Q: What is the target here?

A: It is an anti-sigma factor antagonist from Amycolatopsis, and the sequence shown may be only one domain of it. Proteins of this family help control transcription by binding anti-sigma factors, which frees the sigma factors those proteins hold.
Target sequence: MTSGLTCTWSTPSADTARVEVVGDLEFATAGLLLRLVTDRLADHPGVREVHLDCGEIGFCDSSGLSELLKVHRAVVGTGRRLRLDNRKPALDRLLALTGTARYLTGETTDSRVVRDS

Q: And the binder? I have a 65-residue minibinder as the starting design, and that is the first baseline.
Starting design: SSEEERVIVLYELLAREIIRAKRKGIPVKISEIENFLDLVAPHLEEKDSAEILRSKIREALREYQ

The predicted pose of the binder on its target:
């Protein structure tokens, strides 16, 4: 059976939230992650970093990319930082091929070289 | 060019998702497609790339119907 999406919020420390994302980021699940993140941030003003645990993300197509871009905009727009932890190679490749990797992760292939020059 | 590849990847990503949604019986809204285009356009280096992508999607949607 095609699964949906389960997003689980936790606060491992006073300034850090973790969101475990399990399932597919697609049309049928669009908006669920964004709604969770925005609702929880409103209830947790002390959180400064949000870590999406991406290790159990399945399909991530155009709706999934849109969702990640919207979440990033929402988190950064409140003065917070977003991290995408445990990305599988398929997600890394999607972000690289679409040109969104630096925006969503702040990382480059060799960030030390890029930043120091 | 890598910008041309990026446009092709974005087109195929959206097209694949539309086909997948149809197979699952999930309705595809034109507004969601336009939202995708608006979200990815700032990450395209050339101004014309977003319009090229939009044109490709419009042609594909015509055939899909």
């Amino acid at each position: 059976m095609t699964s949906g999406l389960t997003c689980t919020w936790s606060t491992p420390s006073a300034d850090t939230a973790r969101v475990e994302v399990v399932g597919d980021l697609e049309f049928a699940t669009a908006g669920l992650l964004l709604r969770l993140v925005t609702d929880r941030l409103a209830d947790h003003p002390g959180v400064r970093e949000v870590h999406l645990d991406c290790g159990e993300i399945g399909f991530c197509d155009s709706s999934g990319l849109s969702e990640l871009l919207k979440v990033h905009r929402a988190v950064v727009g409140t003065g917070r930082r977003l991290r995408l932890d445990n990305r599988k190679p398929a997600l890394d490749r999607l972000l690289a091929l679409t040109g969104t990797a630096r925006y969503l992760t702040g990382e480059t292939t060799d960030s030390r070289v890029v930043r120091d020059s | 060019s890598s910008e041309e590849e990026r446009v092709i990847v974005l087109y195929e990503l959206l097209a694949r998702e539309i086909i997948r949604a149809k197979r699952k019986g999930i309705p595809v809204k034109i507004s969601e497609i336009e939202n995708f285009l608006d979200l990815v356009a700032p990450h395209l280096e050339e101004k014309d790339s977003a319009e090229i992508l939009r044109s490709k999607i419009r042609e594909a949607l015509r055939e899909y119907q």

A: It places two helices and the loop between them against the target. On the target's side, the site has an acidic edge with Asp24, Glu26 and Asp61, and an exposed aromatic ring at Phe27. Next to these lies a small polar stretch, Ser62, Ser63 and Ser66, and beyond it an oily area built from Leu65, Leu69, Leu94, Leu97 and Tyr103. Thr98, Gly99 and Thr100 line the far end. The structures and binding effects discussed here are all computed estimates, and only experiments could confirm them.

Q: Take the variant with glutamate 17 to arginine and leucine 39 to serine. Is it something I'd regret ordering, binding-wise?

A: Probably; binding is predicted to get worse, so the baseline stays. Binder Glu17, in helix 1, touches the target's Phe27, Asp61 and Ser63 and hydrogen-bonds with Ser62 and Ser63, though its charge sits close to the like charge of Asp61. Binder Leu39, in helix 2, rests on the target's Ser66, Leu69 and Lys70. No reliable pose emerges for the variant, so its new contacts are unknown. A likely contributor is the loss of leucine's oily surface beside Leu69, but the two substitutions can't be separated.

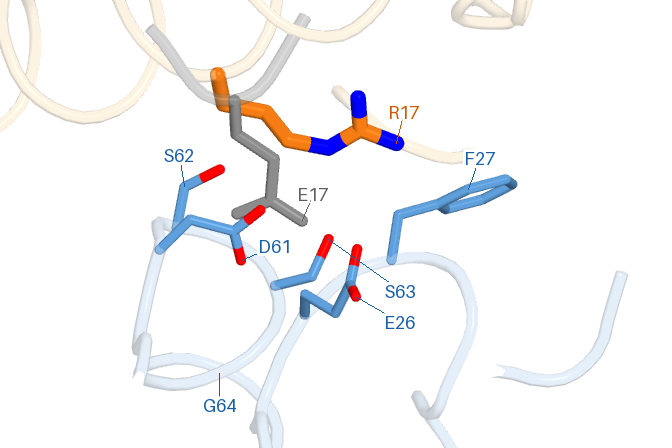
Glutamate 17 to arginine, with the old side chain in gray, the new one in orange and target residues, including Phe27, Asp61, Ser62 and Ser63, in blue. These views use one predicted model apiece and draw its polar contacts as dashes; only those that persist from model to model count as bonds in the text.

Q: I need a binder at least as good as the baseline. Does the variant with glutamate 17 to tyrosine and phenylalanine 36 to leucine clear that bar?

A: No, it is predicted to fall far short. Glu17 has the contacts just described, while binder Phe36, in helix 2, sits against the target's Ser62. The model gives no trustworthy pose for the pair. Tyrosine's bulk in a spot shared with Phe27 and Asp61 may be hard to fit, and leucine gives up an aromatic ring, but this variant can't say which matters more.

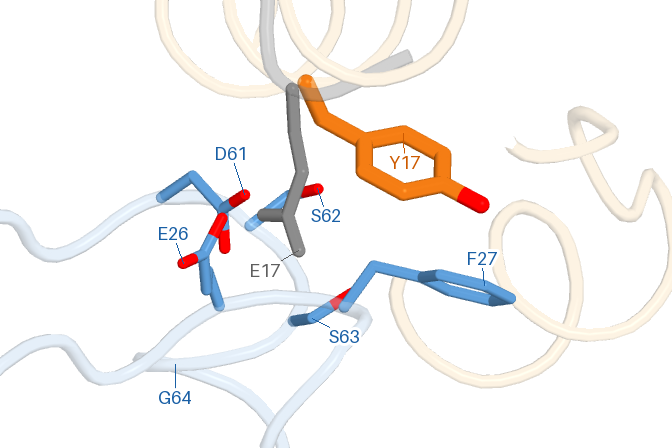
Glutamate 17 to tyrosine, shown near the target's Phe27, Asp61, Ser62 and Ser63.

Q: May I ask whether the variant with only glutamate 17 to methionine binds the target less or more avidly than the baseline?

A: More avidly, by prediction, and it becomes the new baseline. Met17 keeps contact with the target's Phe27 and Asp61 but gives up the hydrogen bonds to Ser62 and Ser63. Nearby, the backbone of binder Leu13 gains a hydrogen bond with the backbone of Ser62, and the side chain of binder Arg16 now reaches Asp61 and the backbone of Cys60. The probable reason is charge: an uncharged, oily side chain suits Phe27 and no longer repels Asp61.

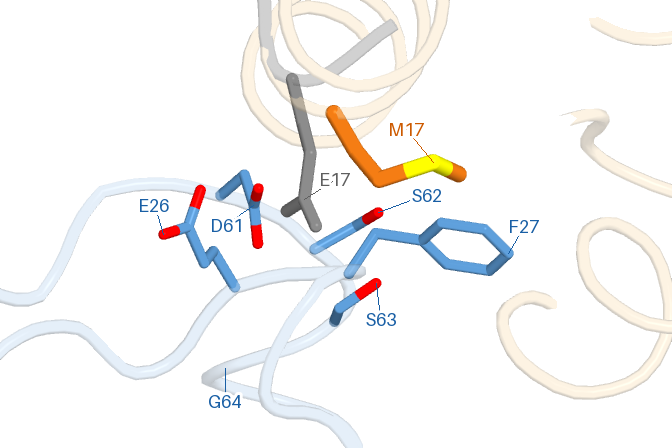
Glutamate 17 to methionine, shown near the target's Phe27, Asp61, Ser62 and Ser63.

Q: Next come arginine 6 to glutamate, lysine 24 to valine and glutamate 32 to tyrosine, all together. Could you say whether the binder attaches to the target better than before?

A: No, it is expected to attach far less well, and the baseline is kept. In that baseline, binder Arg6 lies on the target's Thr98 and Gly99, Lys24 forms a salt bridge with Glu26, and Glu32 touches Phe27. The variant has no dependable pose. Valine cannot form a salt bridge, so losing the pairing with Glu26 is a plausible part of the cost, though three substitutions share the blame.

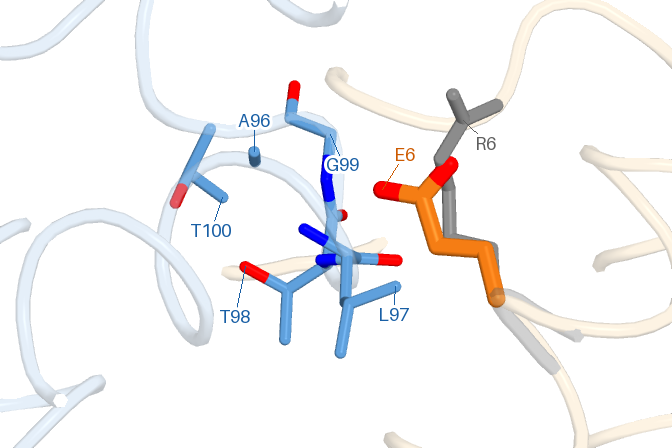
Arginine 6 to glutamate, with the variant laid onto the earlier design's pose, near the target's Leu97, Thr98 and Gly99.

Q: Predict the outcome of leucine 13 to glutamate with proline 27 to leucine on complex formation with the target.

A: Complex formation is predicted to be strongly disfavoured, so this variant is set aside. Binder Leu13, in the middle of helix 1, nestles among the target's Asp61, Ser62, Leu65 and Leu94. Pro27, in the loop, only grazes Phe27. No settled pose is available for the variant. Glutamate would bring a negative charge to two leucines and an aspartate, which probably hurts, but the proline change is not tested separately.

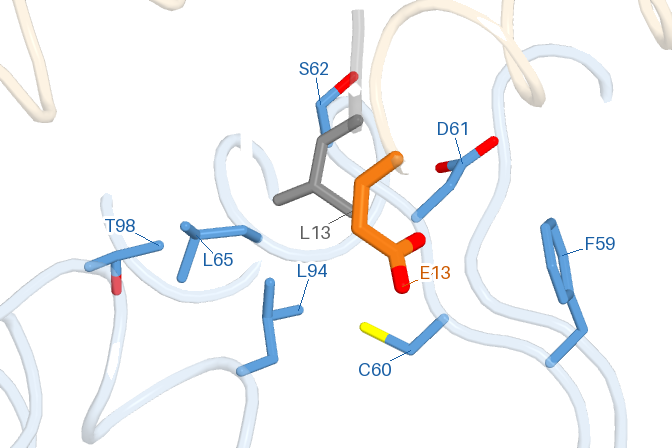
Leucine 13 to glutamate, shown near the target's Asp61, Ser62, Leu65 and Leu94.

Q: Is the variant with leucine 10 to valine and phenylalanine 36 to leucine something I'd regret ordering, binding-wise?

A: Very probably; binding is predicted to get much worse, and the baseline holds. Binder Leu10, in helix 1, covers the target's Thr98, and Phe36 covers Ser62. Both replacements are oily but smaller, so lost contact surface is a reasonable guess. Without a firm pose for the variant, that guess can't be checked, nor can the effect be assigned to one position.

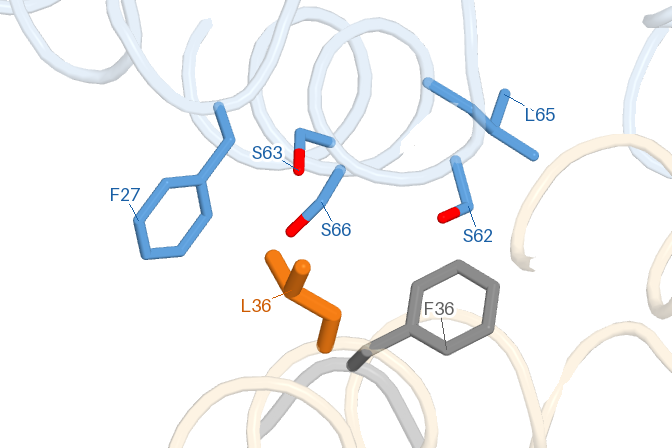
Phenylalanine 36 to leucine, from the variant that also changes leucine 10, near the target's Phe27, Ser62, Leu65 and Ser66.

Q: Does the variant with leucine 14 to lysine and valine 28 to glutamine bind at least as well as the baseline?

A: No, it is predicted to fall well below it. Binder Leu14, in helix 1, meets the target's Ser62, and Val28, in the loop, rests on Phe27. The variant's own contacts can't be read with confidence. Both substitutions put a polar or charged group where an oily one sat, and glutamine in particular seems a poor partner for the ring of Phe27. The two effects remain tangled.

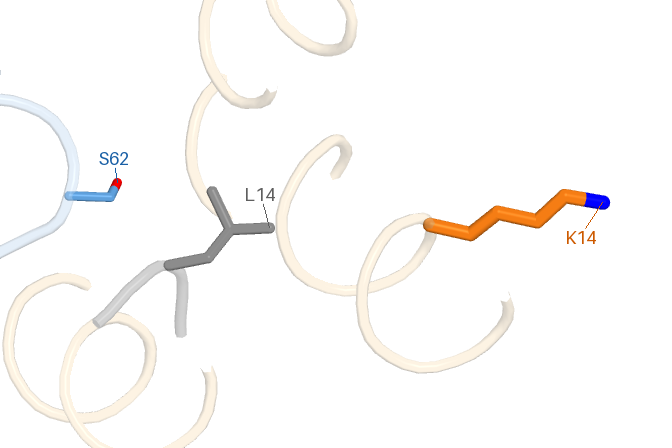
Leucine 14 to lysine, with the variant laid onto the earlier design's pose, near the target's Ser62.

Q: Does the variant with histidine 43 to phenylalanine and leucine 61 to valine bind the target less or more avidly than the baseline?

A: More avidly, the model suggests, and it takes over as the baseline. Position 43, towards the end of helix 2, touches the target's Leu69, Thr100 and Tyr103 both before and after. Position 61, in helix 3, has no steady contact with the target in either design. Phenylalanine is oilier than histidine, which should suit Leu69 and Tyr103, but a contribution from valine 61 within the binder can't be excluded.

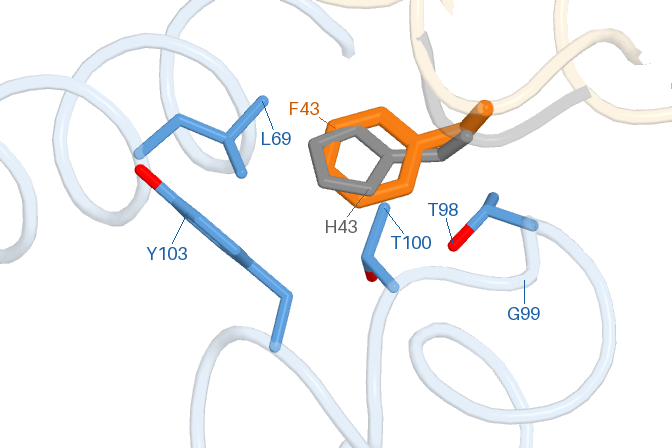
Histidine 43 to phenylalanine, shown near the target's Leu69, Thr100 and Tyr103.

Q: What about valine 9 to isoleucine together with arginine 20 to lysine: does the binder attach to the target better than before?

A: No, it is predicted to attach less well, so the baseline is unchanged. Binder residue 9, in helix 1, keeps its contact with the target's Leu97 as isoleucine. Arg20, further along the same helix, forms salt bridges with both Asp24 and Glu26 and touches Phe59; Lys20 keeps Glu26 and Phe59 but loses the salt bridge with Asp24. That lost pairing is the likelier cause, although the isoleucine is not cleared.

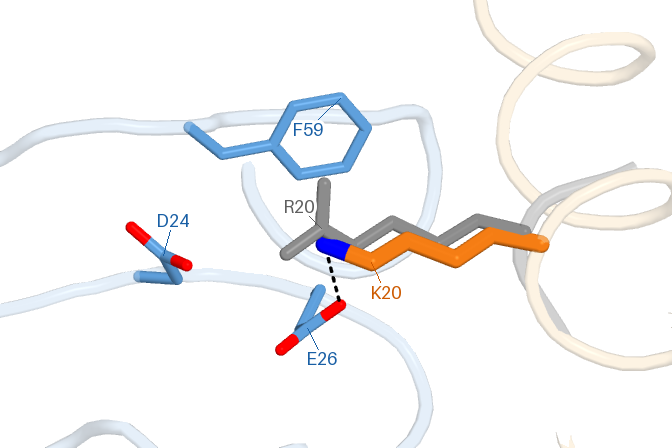
Arginine 20 to lysine, shown near the target's Asp24, Glu26 and Phe59.

Q: Predict the outcome of alanine 21 to leucine with phenylalanine 36 to aspartate on complex formation.

A: Complex formation is predicted to be heavily disfavoured, and the variant is dropped. Binder Ala21, in helix 1, fits against the target's Phe27, and Phe36 lies on Ser62. No convincing pose exists for the variant. Leucine adds bulk beside Phe27, while aspartate swaps a large aromatic ring for a small charged group. Either could do harm, and the contacts don't say which dominates.

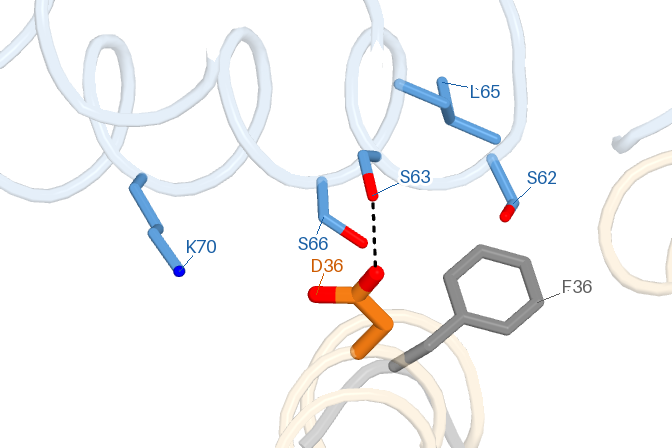
Phenylalanine 36 to aspartate, shown near the target's Ser62, Leu65, Ser66 and Lys70.

Q: Is leucine 13 to isoleucine, on its own, something I'd regret ordering, binding-wise?

A: Probably; binding is predicted to get worse, and the baseline remains. Ile13 still touches the target's Ser62 and Leu94, but it loses Asp61 and the backbone hydrogen bond with Ser62. Binder Arg16 also loses its contacts with Asp61 and the backbone of Cys60. Since isoleucine is as oily as leucine and the same size, the difference in side-chain shape is the likely source of the trouble.

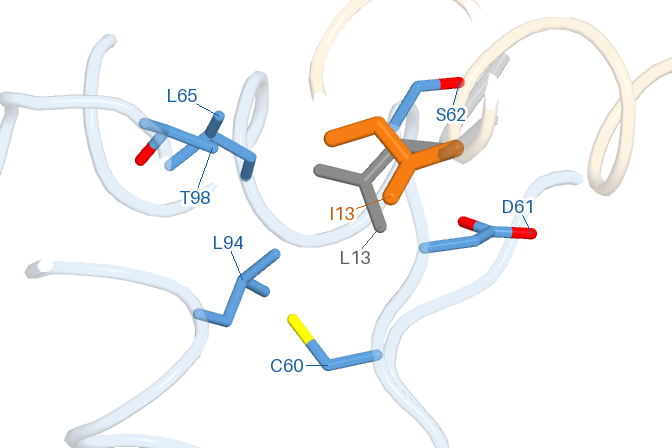
Leucine 13 to isoleucine, shown near the target's Cys60, Asp61, Ser62 and Leu94.

Q: Does the variant with valine 9 to aspartate and valine 28 to leucine clear the bar set by the baseline?

A: No, it is predicted to miss by a wide margin. Binder Val9 sits on the target's Leu97 and Val28 on Phe27. The variant's pose is too uncertain to interpret. Aspartate places a charge against an oily leucine, which is the more obvious mismatch; the larger side chain at 28 may or may not add to it.

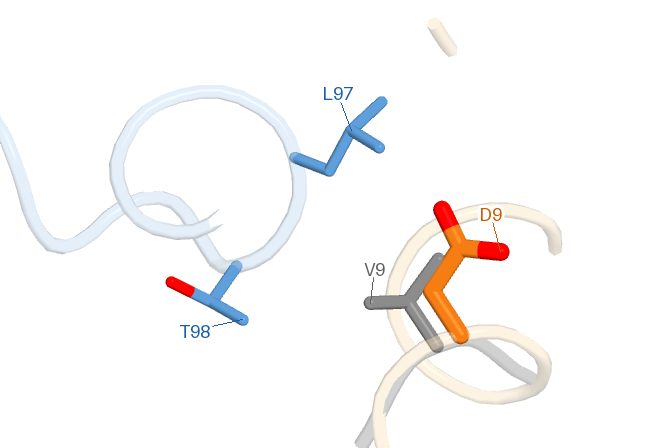
Valine 9 to aspartate, with the variant laid onto the earlier design's pose, near the target's Leu97 and Thr98.

Q: With leucine 13 to phenylalanine and leucine 39 to threonine, does the variant bind less or more avidly than the baseline?

A: Far less avidly, according to the prediction, so nothing is carried forward. Binder Leu13 touches the target's Asp61, Ser62 and Leu94, and Leu39 touches Ser66 and Lys70. The variant offers no clear pose to compare. Phenylalanine may be too big for the space leucine fills, and threonine is smaller and more polar than leucine, but their shares can't be told apart.

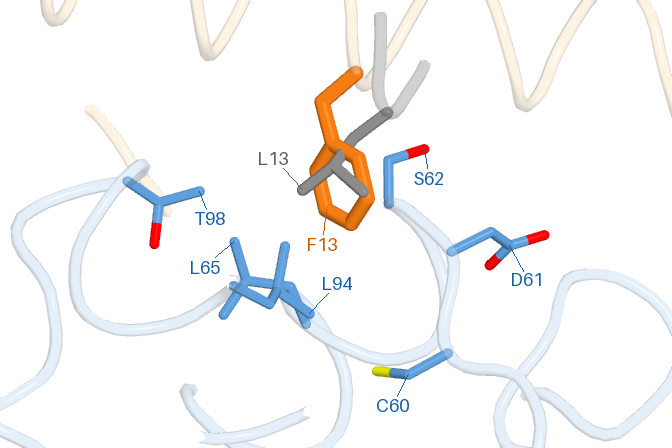
Leucine 13 to phenylalanine, shown near the target's Asp61, Ser62, Leu65 and Leu94.

Q: Now phenylalanine 36 to leucine by itself. Does the binder attach better than before?

A: No, it is predicted to attach far less well, and the baseline stands. This isolates a substitution seen twice in company, and it is costly alone. Phe36 touches only the target's Ser62, and the variant has no solid pose. Leucine is smaller and lacks the aromatic ring, which may matter, but a single contact doesn't explain so large a drop.

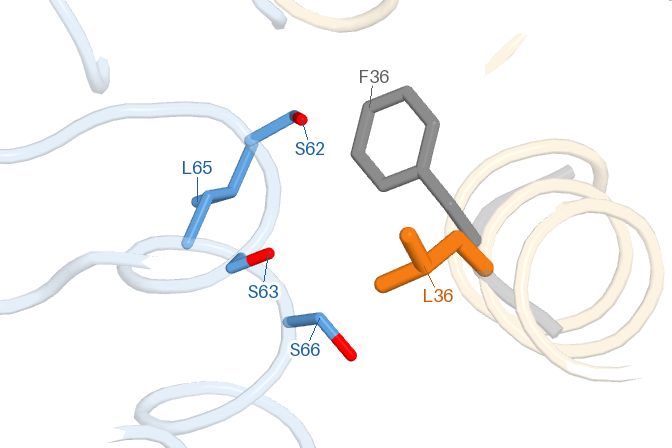
Phenylalanine 36 to leucine as a single substitution, near the target's Ser62, Ser63, Leu65 and Ser66.

Q: Predict the outcome of glutamate 32 to serine, lysine 56 to leucine and isoleucine 57 to alanine on complex formation.

A: Complex formation is predicted to be favoured, and this variant becomes the baseline. Binder residue 32, at the start of helix 2, goes from a proper contact with the target's Phe27 to a marginal one. Residues 56 and 57, in helix 3, have no steady contact with the target before or after. The contacts therefore don't explain the gain, and none of the three substitutions can claim it.

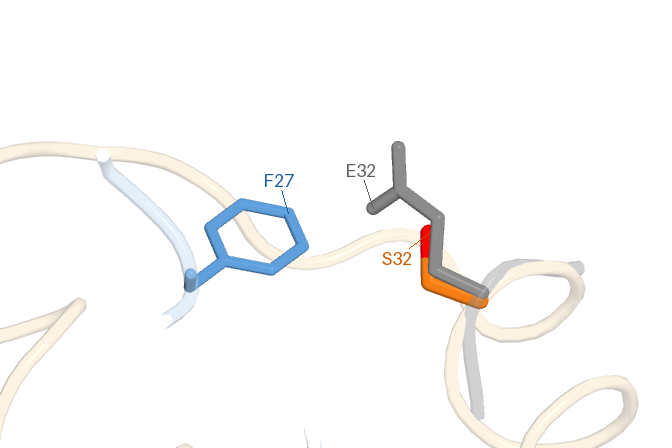
Glutamate 32 to serine, shown near the target's Phe27.

Q: Is the variant with arginine 6 to tyrosine and serine 32 to valine something I'd regret ordering, binding-wise?

A: Very likely; binding is predicted to get much worse, and the baseline is retained. Binder Arg6 lies along the target's Thr98 and Gly99, whereas Ser32 has only that marginal contact with Phe27. The variant lacks a credible pose. Tyrosine removes arginine's positive charge and brings in a rigid ring, which may fit less well there, but valine 32 could also contribute.

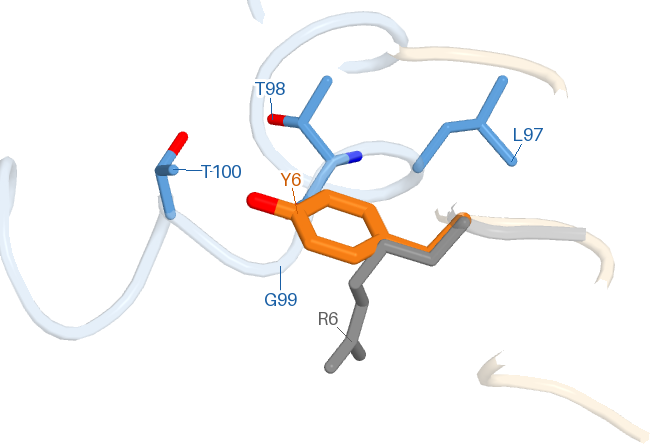
Arginine 6 to tyrosine, with the variant laid onto the earlier design's pose, near the target's Leu97, Thr98 and Gly99.

Q: Which design is best overall, then?

A: The baseline that combines methionine 17, serine 32, phenylalanine 43, leucine 56, alanine 57 and valine 61. It is predicted to bind far better than the starting design, with a confidently modelled interface.
Final design: SSEEERVIVLYELLARMIIRAKRKGIPVKISSIENFLDLVAPFLEEKDSAEILRSLAREAVREYQ

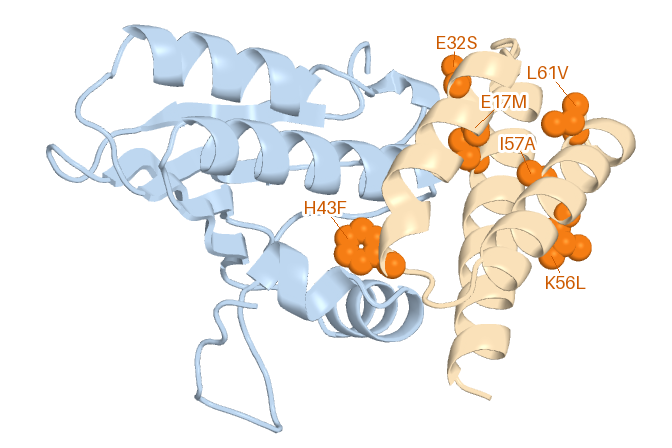
The whole final complex, with the target in pale blue, the binder in pale orange, and the side chains that differ from the start as orange spheres.

Q: What does this target want from a binder?

A: The predictions favor an oily helix 1 with positive charges at its edge. Leucine at 13 is the best-supported choice there: isoleucine alone is worse, and glutamate and phenylalanine do badly in company. At 17, methionine alone beats glutamate, which argues against a negative charge facing the target's Asp61. Arg20 and Lys24 answer the acidic Asp24 and Glu26, and keeping both looks wise, though each was changed only alongside other residues.

In helix 2, phenylalanine at 36 looks essential, since leucine alone is very costly. Leucine at 39 and phenylalanine at 43 suit the oily stretch around Leu69 and Tyr103, with the caveat that their evidence comes from paired substitutions. The same caveat covers Arg6, Val9, Leu10, Leu14, Ala21 and Val28, where every change tried arrives in a losing combination. What to avoid, on this evidence, is charge placed against the target's leucines, and shrinking or reshaping the side chains at 13 and 36. The gain that came with serine 32 and the helix 3 changes remains unexplained, so it makes a weaker rule.